User: The target is an archease-like protein from Thalassiosirophycidae: MEPSSDKQQQRQITDEATPTQTTTNATTKINKQIQQSNPGVPPQGAQFEYLNHPADIILHSWGTDLPSSLCNIALCMFGYITSLESISTNEAESNEHGSHMVAEGHDMRSLVYSFLDEWLYNFHAFDFVANAITIEEINLDKWTVVSSGKGEVMDISRHPQGMEVKAITYSGMRIDEKEGRVDIYVVVDI
The starting binder is a nanobody: QVQLQESGGGLVQAGGSLRLSCAASGNTSSIVETGWYRQAPGKERELVASITSEGNTGYADSVKGRFTISRDNAKNTVYLQMNSLKPEDTAVYYCAALAFEPVGPGSEELEPIDYWGQGTQVTVSS

This is the structural model for those sequences.
């Protein structure tokens, strides 16, 4: 049993450099279901939602930390495009289209933008939809995220068609970080 | 512009109940999330409960099972039902709303804006 606040750690404080943390590994998957949510309706238990605004749609995700909320914002985007619960894992297509996605920014907002934009570009190029996202590496000193996804190429004969997501925007982007909870809000162009 | 008005605070014995109300006026259609925060003397302000325009709710661990947040869209009002109150629940309670508004007249760009009420005191005596 390990109390989260009680753990004694030996820390060495260096006074020459800003502390750097590379945060790694979070995986979130939306399982295929017999009863499926429609596109634009979050599956039961999902840590994301769609906030309807008179002018636009807002993708909203949350998680216990930044990597998990990043997984959820990507799944949120894909769940607007099609039903995530209709997506199977195709290993060959996942290896070809869903591996080694690299995003780079220069601050938190540009990193989130780049992360989603890489996945959206990948969808526009190959029709690949992930129903599971893994954050392989996150470096908040260099503002990079490496991720991968499992899923399959979308096929309108097998997957319900939701709304087109044309672009990620900086409009209305907000990242709220508090102890044990990170929320991400992103307005997308549809 | 959004204005928020809290009401329902007061003095109550431990084990008692109170219901706080947060009435919103102005451009309320731009609100996507409303929450209750509290600040006790000498402590940092903390989120107590929240509800989104789509009905998703969240609670701080310290109040889960005792507090319920709800919304009446016809009245543009969010409620916090506080049951089984404890002395450590004593604080000023603030309503806050997250809104997404155009950055300027006619703009398609949005910005997130936080609006806050003035606060209402809740005092739980032992």
């Amino acid at each position: 049993m390990e109390p989260s606040s009680d753990k004694q750690q030996q820390r060495q404080i260096t006074d020459e450099a800003t502390p750097t943390q590379t945060t790694t590994n979070a995986t979130t998957k939306i399982n295929k279901q017999i009863q499926q949510s429609n596109p634009g309706v979050p599956p039961q238990g999902a840590q994301f939602e769609y906030l309807n605004h008179p002018a636009d749609i807002i993708l909203h995700s949350w998680g216990t930390d930044l990597p998990s909320s990043l997984c959820n914002i990507a799944l949120c985007m894909f769940g607007y495009i099609t039903s995530l619960e209709s997506i199977s894992t195709n290993e060959a297509e996942s290896n070809e289209h869903g591996s080694h996605m690299v995003a780079e920014g220069h601050d938190m907002r540009s990193l989130v933008y780049s992360f989603l934009d890489e996945w959206l570009y990948n969808f526009h190029a190959f029709d690949f939809v992930a129903n599971a996202i893994t954050i392989e590496e996150i470096n908040l000193d260099k503002w990079t995220v490496v991720s991968s996804g499992k899923g399959e190429v979308m096929d309108i004969s097998r997957h319900p068609q939701g709304m087109e997501v044309k672009a990620i925007t900086y409009s209305g982007m907000r990242i709220d970080e508090k102890e044990g909870r990170v929320d991400i809000y992103v307005v997308v162009d549809i | 512009q959004v204005q928020l008005q809290e009401s329902g605070g007061g003095l109550v014995q431990a084990g008692g109940s109170l219901r706080l109300s947060c009435a919103a006026s102005g451009n309320t259609s731009s609100i996507v999330e409303t929450g209750w925060y509290r600040q006790a003397p000498g402590k940092e302000r903390e989120l107590v409960a929240s509800i989104t325009s789509e009905g998703n709710t969240g609670y701080a661990d310290s109040v889960k099972g005792r507090f319920t947040i709800s919304r009446d869209n016809a009245k543009n009002t969010v409620y916090l039902q506080m049951n089984s109150l404890k002395p450590e629940d004593t604080a000023v309670y603030y309503c806050a709303a997250l809104a997404f508004e155009p950055v300027g007249p006619g703009s398609e760009e949005l910005e997130p804006i936080d609006y806050w009420g003035q606060g209402t005191q809740v005092t739980v005596s032992s």
Where do they meet?

Model: The site is mostly strands, including target residues E49 to H53, I58, R174, Y185 and V187, plus the loop residues S171 and G172. The binder's CDR1 and CDR2 lie mainly along the stretch around E49, while CDR3 reaches H53, G172, R174 and Y185. Numbering is sequential along each chain, not an antibody scheme. All structures and binding outcomes here are predictions, with no measured affinity behind them.

User: Each design is compared with the incumbent, the best so far. What do S29F and E54T do together?

Model: The predicted effect is positive, and this becomes the incumbent. In CDR2, E54 lay against the target's L51 and hydrogen-bonded to its N52; T54 bonds to target E49 instead. Removing a negative charge near that glutamate may help. Binder position 29, in CDR1, makes no lasting contact either way, while binder E109 gains one with target S171. Neither replacement can be credited alone.

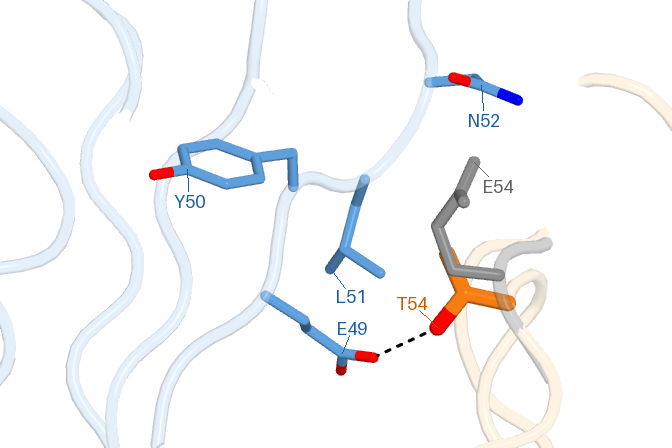
E54T is shown near target E49, L51 and N52, with the old side chain gray, the new one orange and target residues blue. The close-ups each come from a single predicted structure, whose polar contacts are dashed; the text goes by what most predictions agree on, which may be fewer bonds.

User: What about F100W with L110I, in CDR3?

Model: The modelled interaction is about unchanged, so the incumbent stays. F100 rests against target I58, G172, Y185 and V187. In an altered pose, W100 keeps I58 and Y185, reaches R174, and hydrogen-bonds to H53 and the G172 backbone. I110 touches target H53 and V187 but lacks L110's backbone bonds to S171 and G172. Gains and losses may cancel.

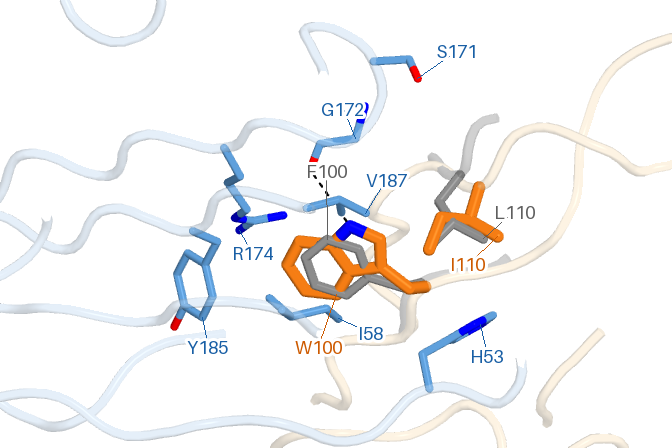
F100W and L110I are shown with target H53, I58, G172, Y185 and V187.

User: And P112Y?

Model: The predicted effect is strongly negative. In CDR3, P112 sits against target G172 and R174, whereas the tyrosine version cannot be placed reliably on the target. Proline is compact and restrains the backbone, so tyrosine may crowd the site or loosen the loop.

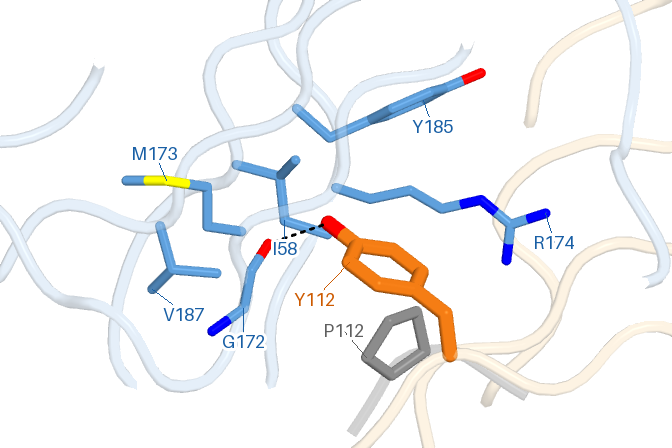
P112Y is shown beside target G172, M173 and R174.

User: What happens with G58N?

Model: The modelled interaction gets stronger, and N58 is carried forward. The CDR2 glycine had no persistent contact; asparagine just grazes target R181 as the binder repositions. So faint a contact does not explain the gain by itself.

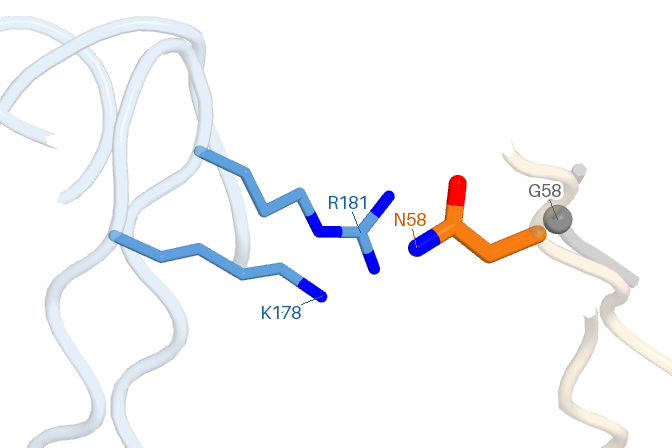
G58N is shown near target K178 and R181.

User: How does L110E fare?

Model: Its predicted effect is positive, making it the new incumbent. L110 lay against target H53 and V187, with a backbone-to-backbone bond to G172. E110 gives up V187, keeps the other contacts, and adds a hydrogen bond to H53 and a backbone bond to S171. Binder N58 also now bonds to target R181. The fuller hydrogen bonding plausibly helps, though only part of it involves the new side chain.

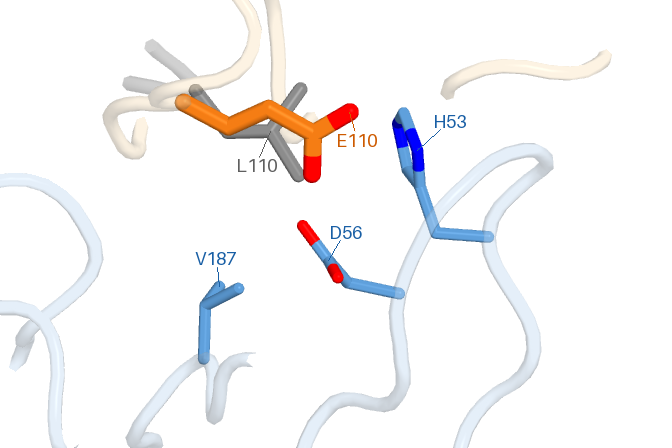
L110E is shown with target H53, D56 and V187.

User: What about V32G together with S53A?

Model: The modelled interaction gets weaker. V32 in CDR1 leans on target L51, which glycine hardly reaches. In CDR2, S53 only brushed L51, and A53 bonds through its backbone to target E49. The binder moves: its F29 gains contacts with target N52 and H53, but its T52 and N56 stop nestling against E49, and its N58 loses the R181 bond. Lost nonpolar contact may matter, but the replacements are not separated.

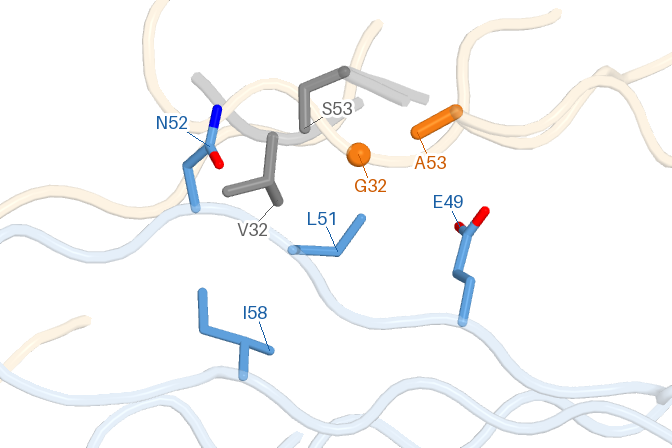
V32G and S53A are shown near target E49, L51 and N52.

User: What does F100S do?

Model: The predicted effect is negative by a wide margin. F100 covers target I58, G172, Y185 and V187 and bonds through its backbone to H53. With serine, no dependable binding arrangement emerges. A small polar side chain presumably leaves this largely hydrophobic patch unfilled.

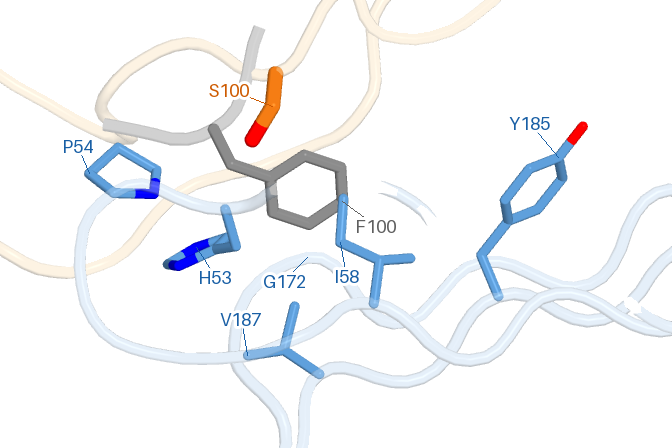
F100S is shown with target H53, I58, Y185 and V187.

User: And F100R?

Model: The modelled interaction becomes much weaker, with no trustworthy placement. Arginine has length, but brings a charge to the nonpolar surface that phenylalanine covered. Since tryptophan was tolerated alongside L110I, the patch seems to want a large aromatic group.

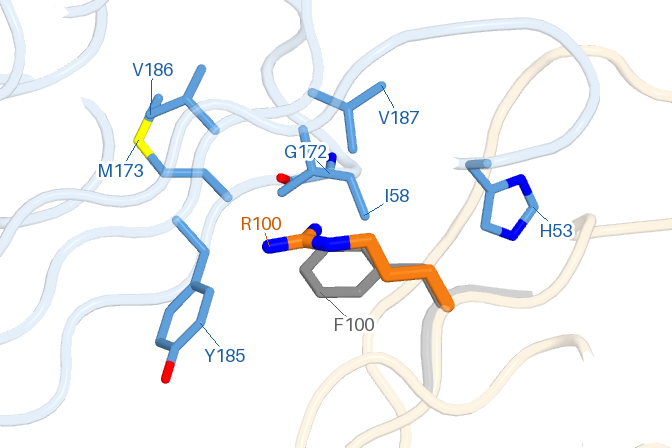
F100R, laid onto the earlier design's pose, is shown near target I58, Y185 and V187.

User: What comes of T52I, in CDR2?

Model: A large negative effect is predicted. T52 both touches and hydrogen-bonds to target E49. Isoleucine touches E49 and L51 but has no hydroxyl to offer. The binder resettles, losing its T54 bond and N56 contact with E49 and its E33 bond to target Y185. Binder E33 also ends up near the like-charged E49. The threonine probably anchors a wider polar network.

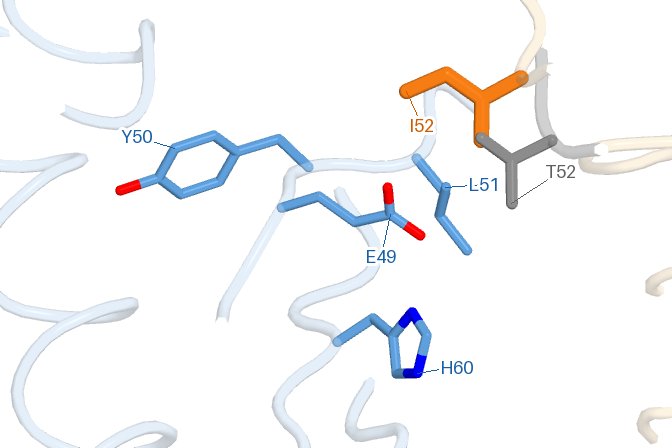
T52I is shown beside target E49, Y50 and L51.

User: How about E109D?

Model: The predicted effect is neutral, and E109 stays. This CDR3 glutamate hydrogen-bonds to target S171, which the shorter aspartate scarcely reaches. That bond appears to contribute little.

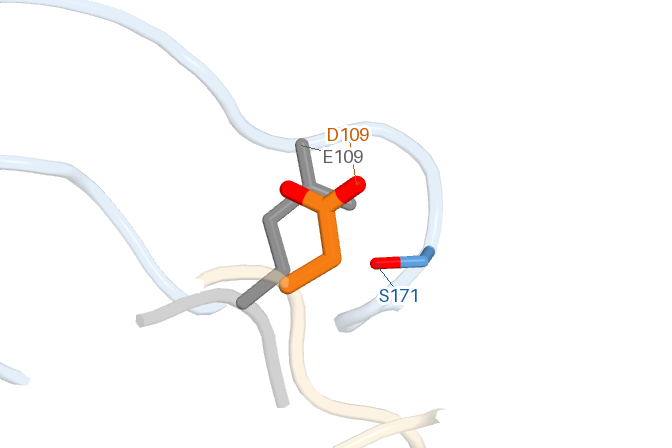
E109D is shown next to target S171.

User: What does E110F do?

Model: The modelled interaction holds about level, so E110 is kept. Phenylalanine loses the hydrogen bond to target H53 but still lies against it, and the backbone bonds to S171 and G172 survive. A charge is therefore apparently unnecessary here. Those shared contacts may matter more, or the ring may compensate for the lost bond.

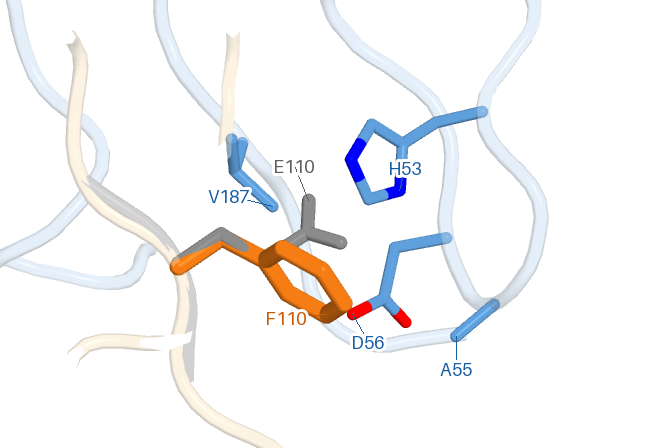
E110F is shown with target H53, D56 and V187.

User: And T52R combined with T54N?

Model: The modelled interaction gets far weaker. Both threonines hydrogen-bonded to target E49. R52 forms a salt bridge with it and touches L51, while N54 bonds to the target's Y50 backbone. In the displaced pose, binder S53 bonds to the target's N52 backbone, but binder N56 loses E49 and N58 loses R181. The salt bridge does not rescue the design, perhaps because the larger residues push CDR2 out of position; their shares are unknown.

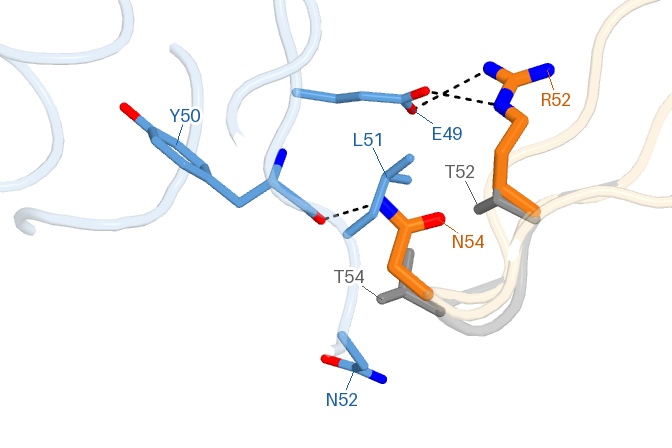
T52R and T54N are shown near target E49, Y50 and L51, with the old binder laid onto the new pose.

User: What about L98K with D114Q, in CDR3?

Model: The predicted effect is heavily negative. L98 rests on target Y185 and D114 forms a salt bridge with target R174, but the variant finds no convincing fit. It removes an acidic partner for R174 and adds a positive charge nearby. Either change could be responsible.

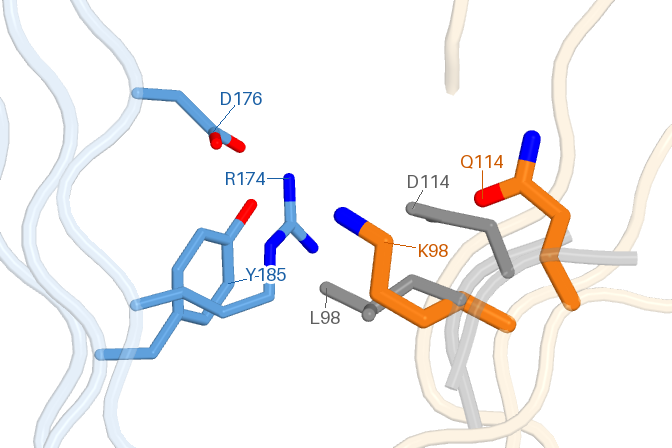
L98K and D114Q are shown with target R174, D176 and Y185.

User: How does N58Q compare?

Model: No real change is predicted, and N58 remains. Asparagine touches and hydrogen-bonds to target R181; the longer glutamine still touches R181 but bonds to target K178. Either amide seems able to find a basic partner here.

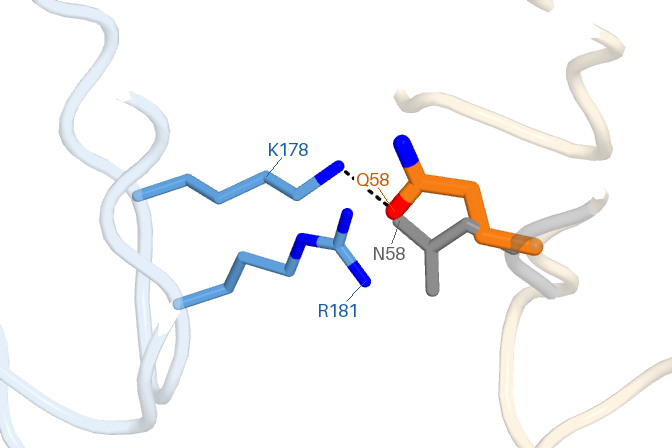
N58Q is shown between target K178 and R181.

User: What happens with E33Y?

Model: The modelled interaction gets weaker. E33 in CDR1 hydrogen-bonds to target Y185, while tyrosine makes only glancing contact. The binder shifts, its T54 and E109 settling against target L51 and S171 respectively, and its N58 leaving R181. A carboxylate probably suits the Y185 hydroxyl better than a bulky ring does.

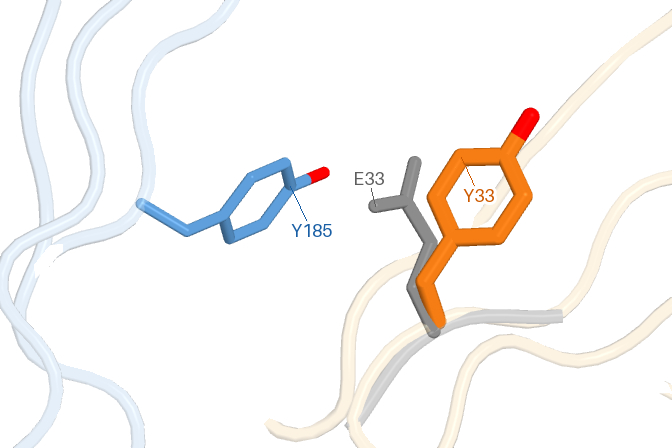
E33Y is shown beside target Y185.

User: And L98Q?

Model: The predicted effect is sharply negative. L98 lies against target Y185, and with glutamine the complex has no reliable arrangement. Binder D114 is unchanged, so replacing the leucine is enough to do the damage. Together with the lysine design, this suggests the position needs a nonpolar side chain.

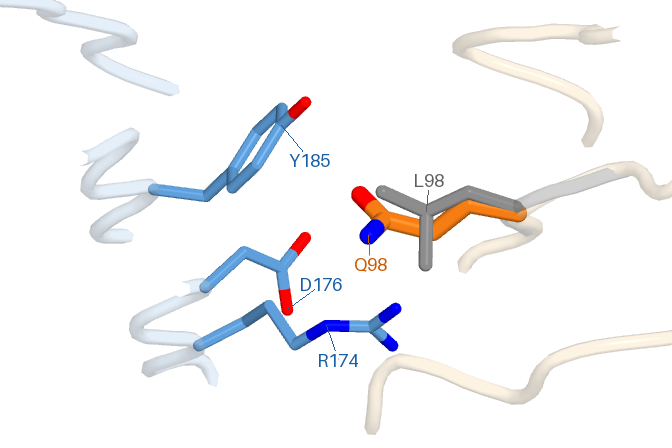
L98Q, laid onto the earlier design's pose, is shown near target R174, D176 and Y185.

User: Which design comes out best, and what does this target want?

Model: The best carries S29F, E54T, G58N and L110E: QVQLQESGGGLVQAGGSLRLSCAASGNTFSIVETGWYRQAPGKERELVASITSTGNTNYADSVKGRFTISRDNAKNTVYLQMNSLKPEDTAVYYCAALAFEPVGPGSEEEEPIDYWGQGTQVTVSS

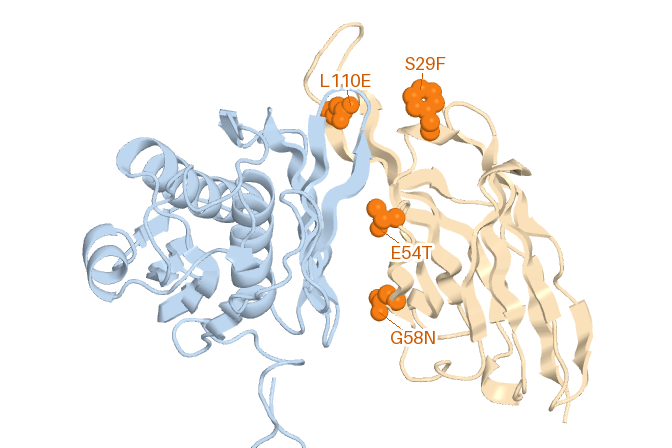
The whole final complex is shown with the target pale blue, the binder pale orange and side chains that differ from the start as orange spheres.

Its modelled interaction is far stronger than the starting binder's, and its interface is confidently predicted. In this model, binder F29 also rests on target P54.

The predictions favor a hydrophobic core in CDR3: an aromatic at binder position 100 over target I58, Y185 and V187, leucine at 98 against Y185, and proline at 112 against G172 and R174. Around it, they favor small hydrogen-bonding residues at binder 52 and 54 for target E49, glutamate at 33 for Y185, and an amide at 58 for R181 or K178. Binder 110 can be glutamate or phenylalanine, both touching target H53 and keeping backbone bonds to S171 and G172, while 109 accepts either acid. Binder V32 and D114 seem worth keeping, though each was replaced only as part of a pair.

The predictions disfavor polar or charged replacements at binder 98 and 100, tyrosine at 33 or 112, and trading the hydroxyl at 52 for a bulkier side chain, even in a design that gains a salt bridge.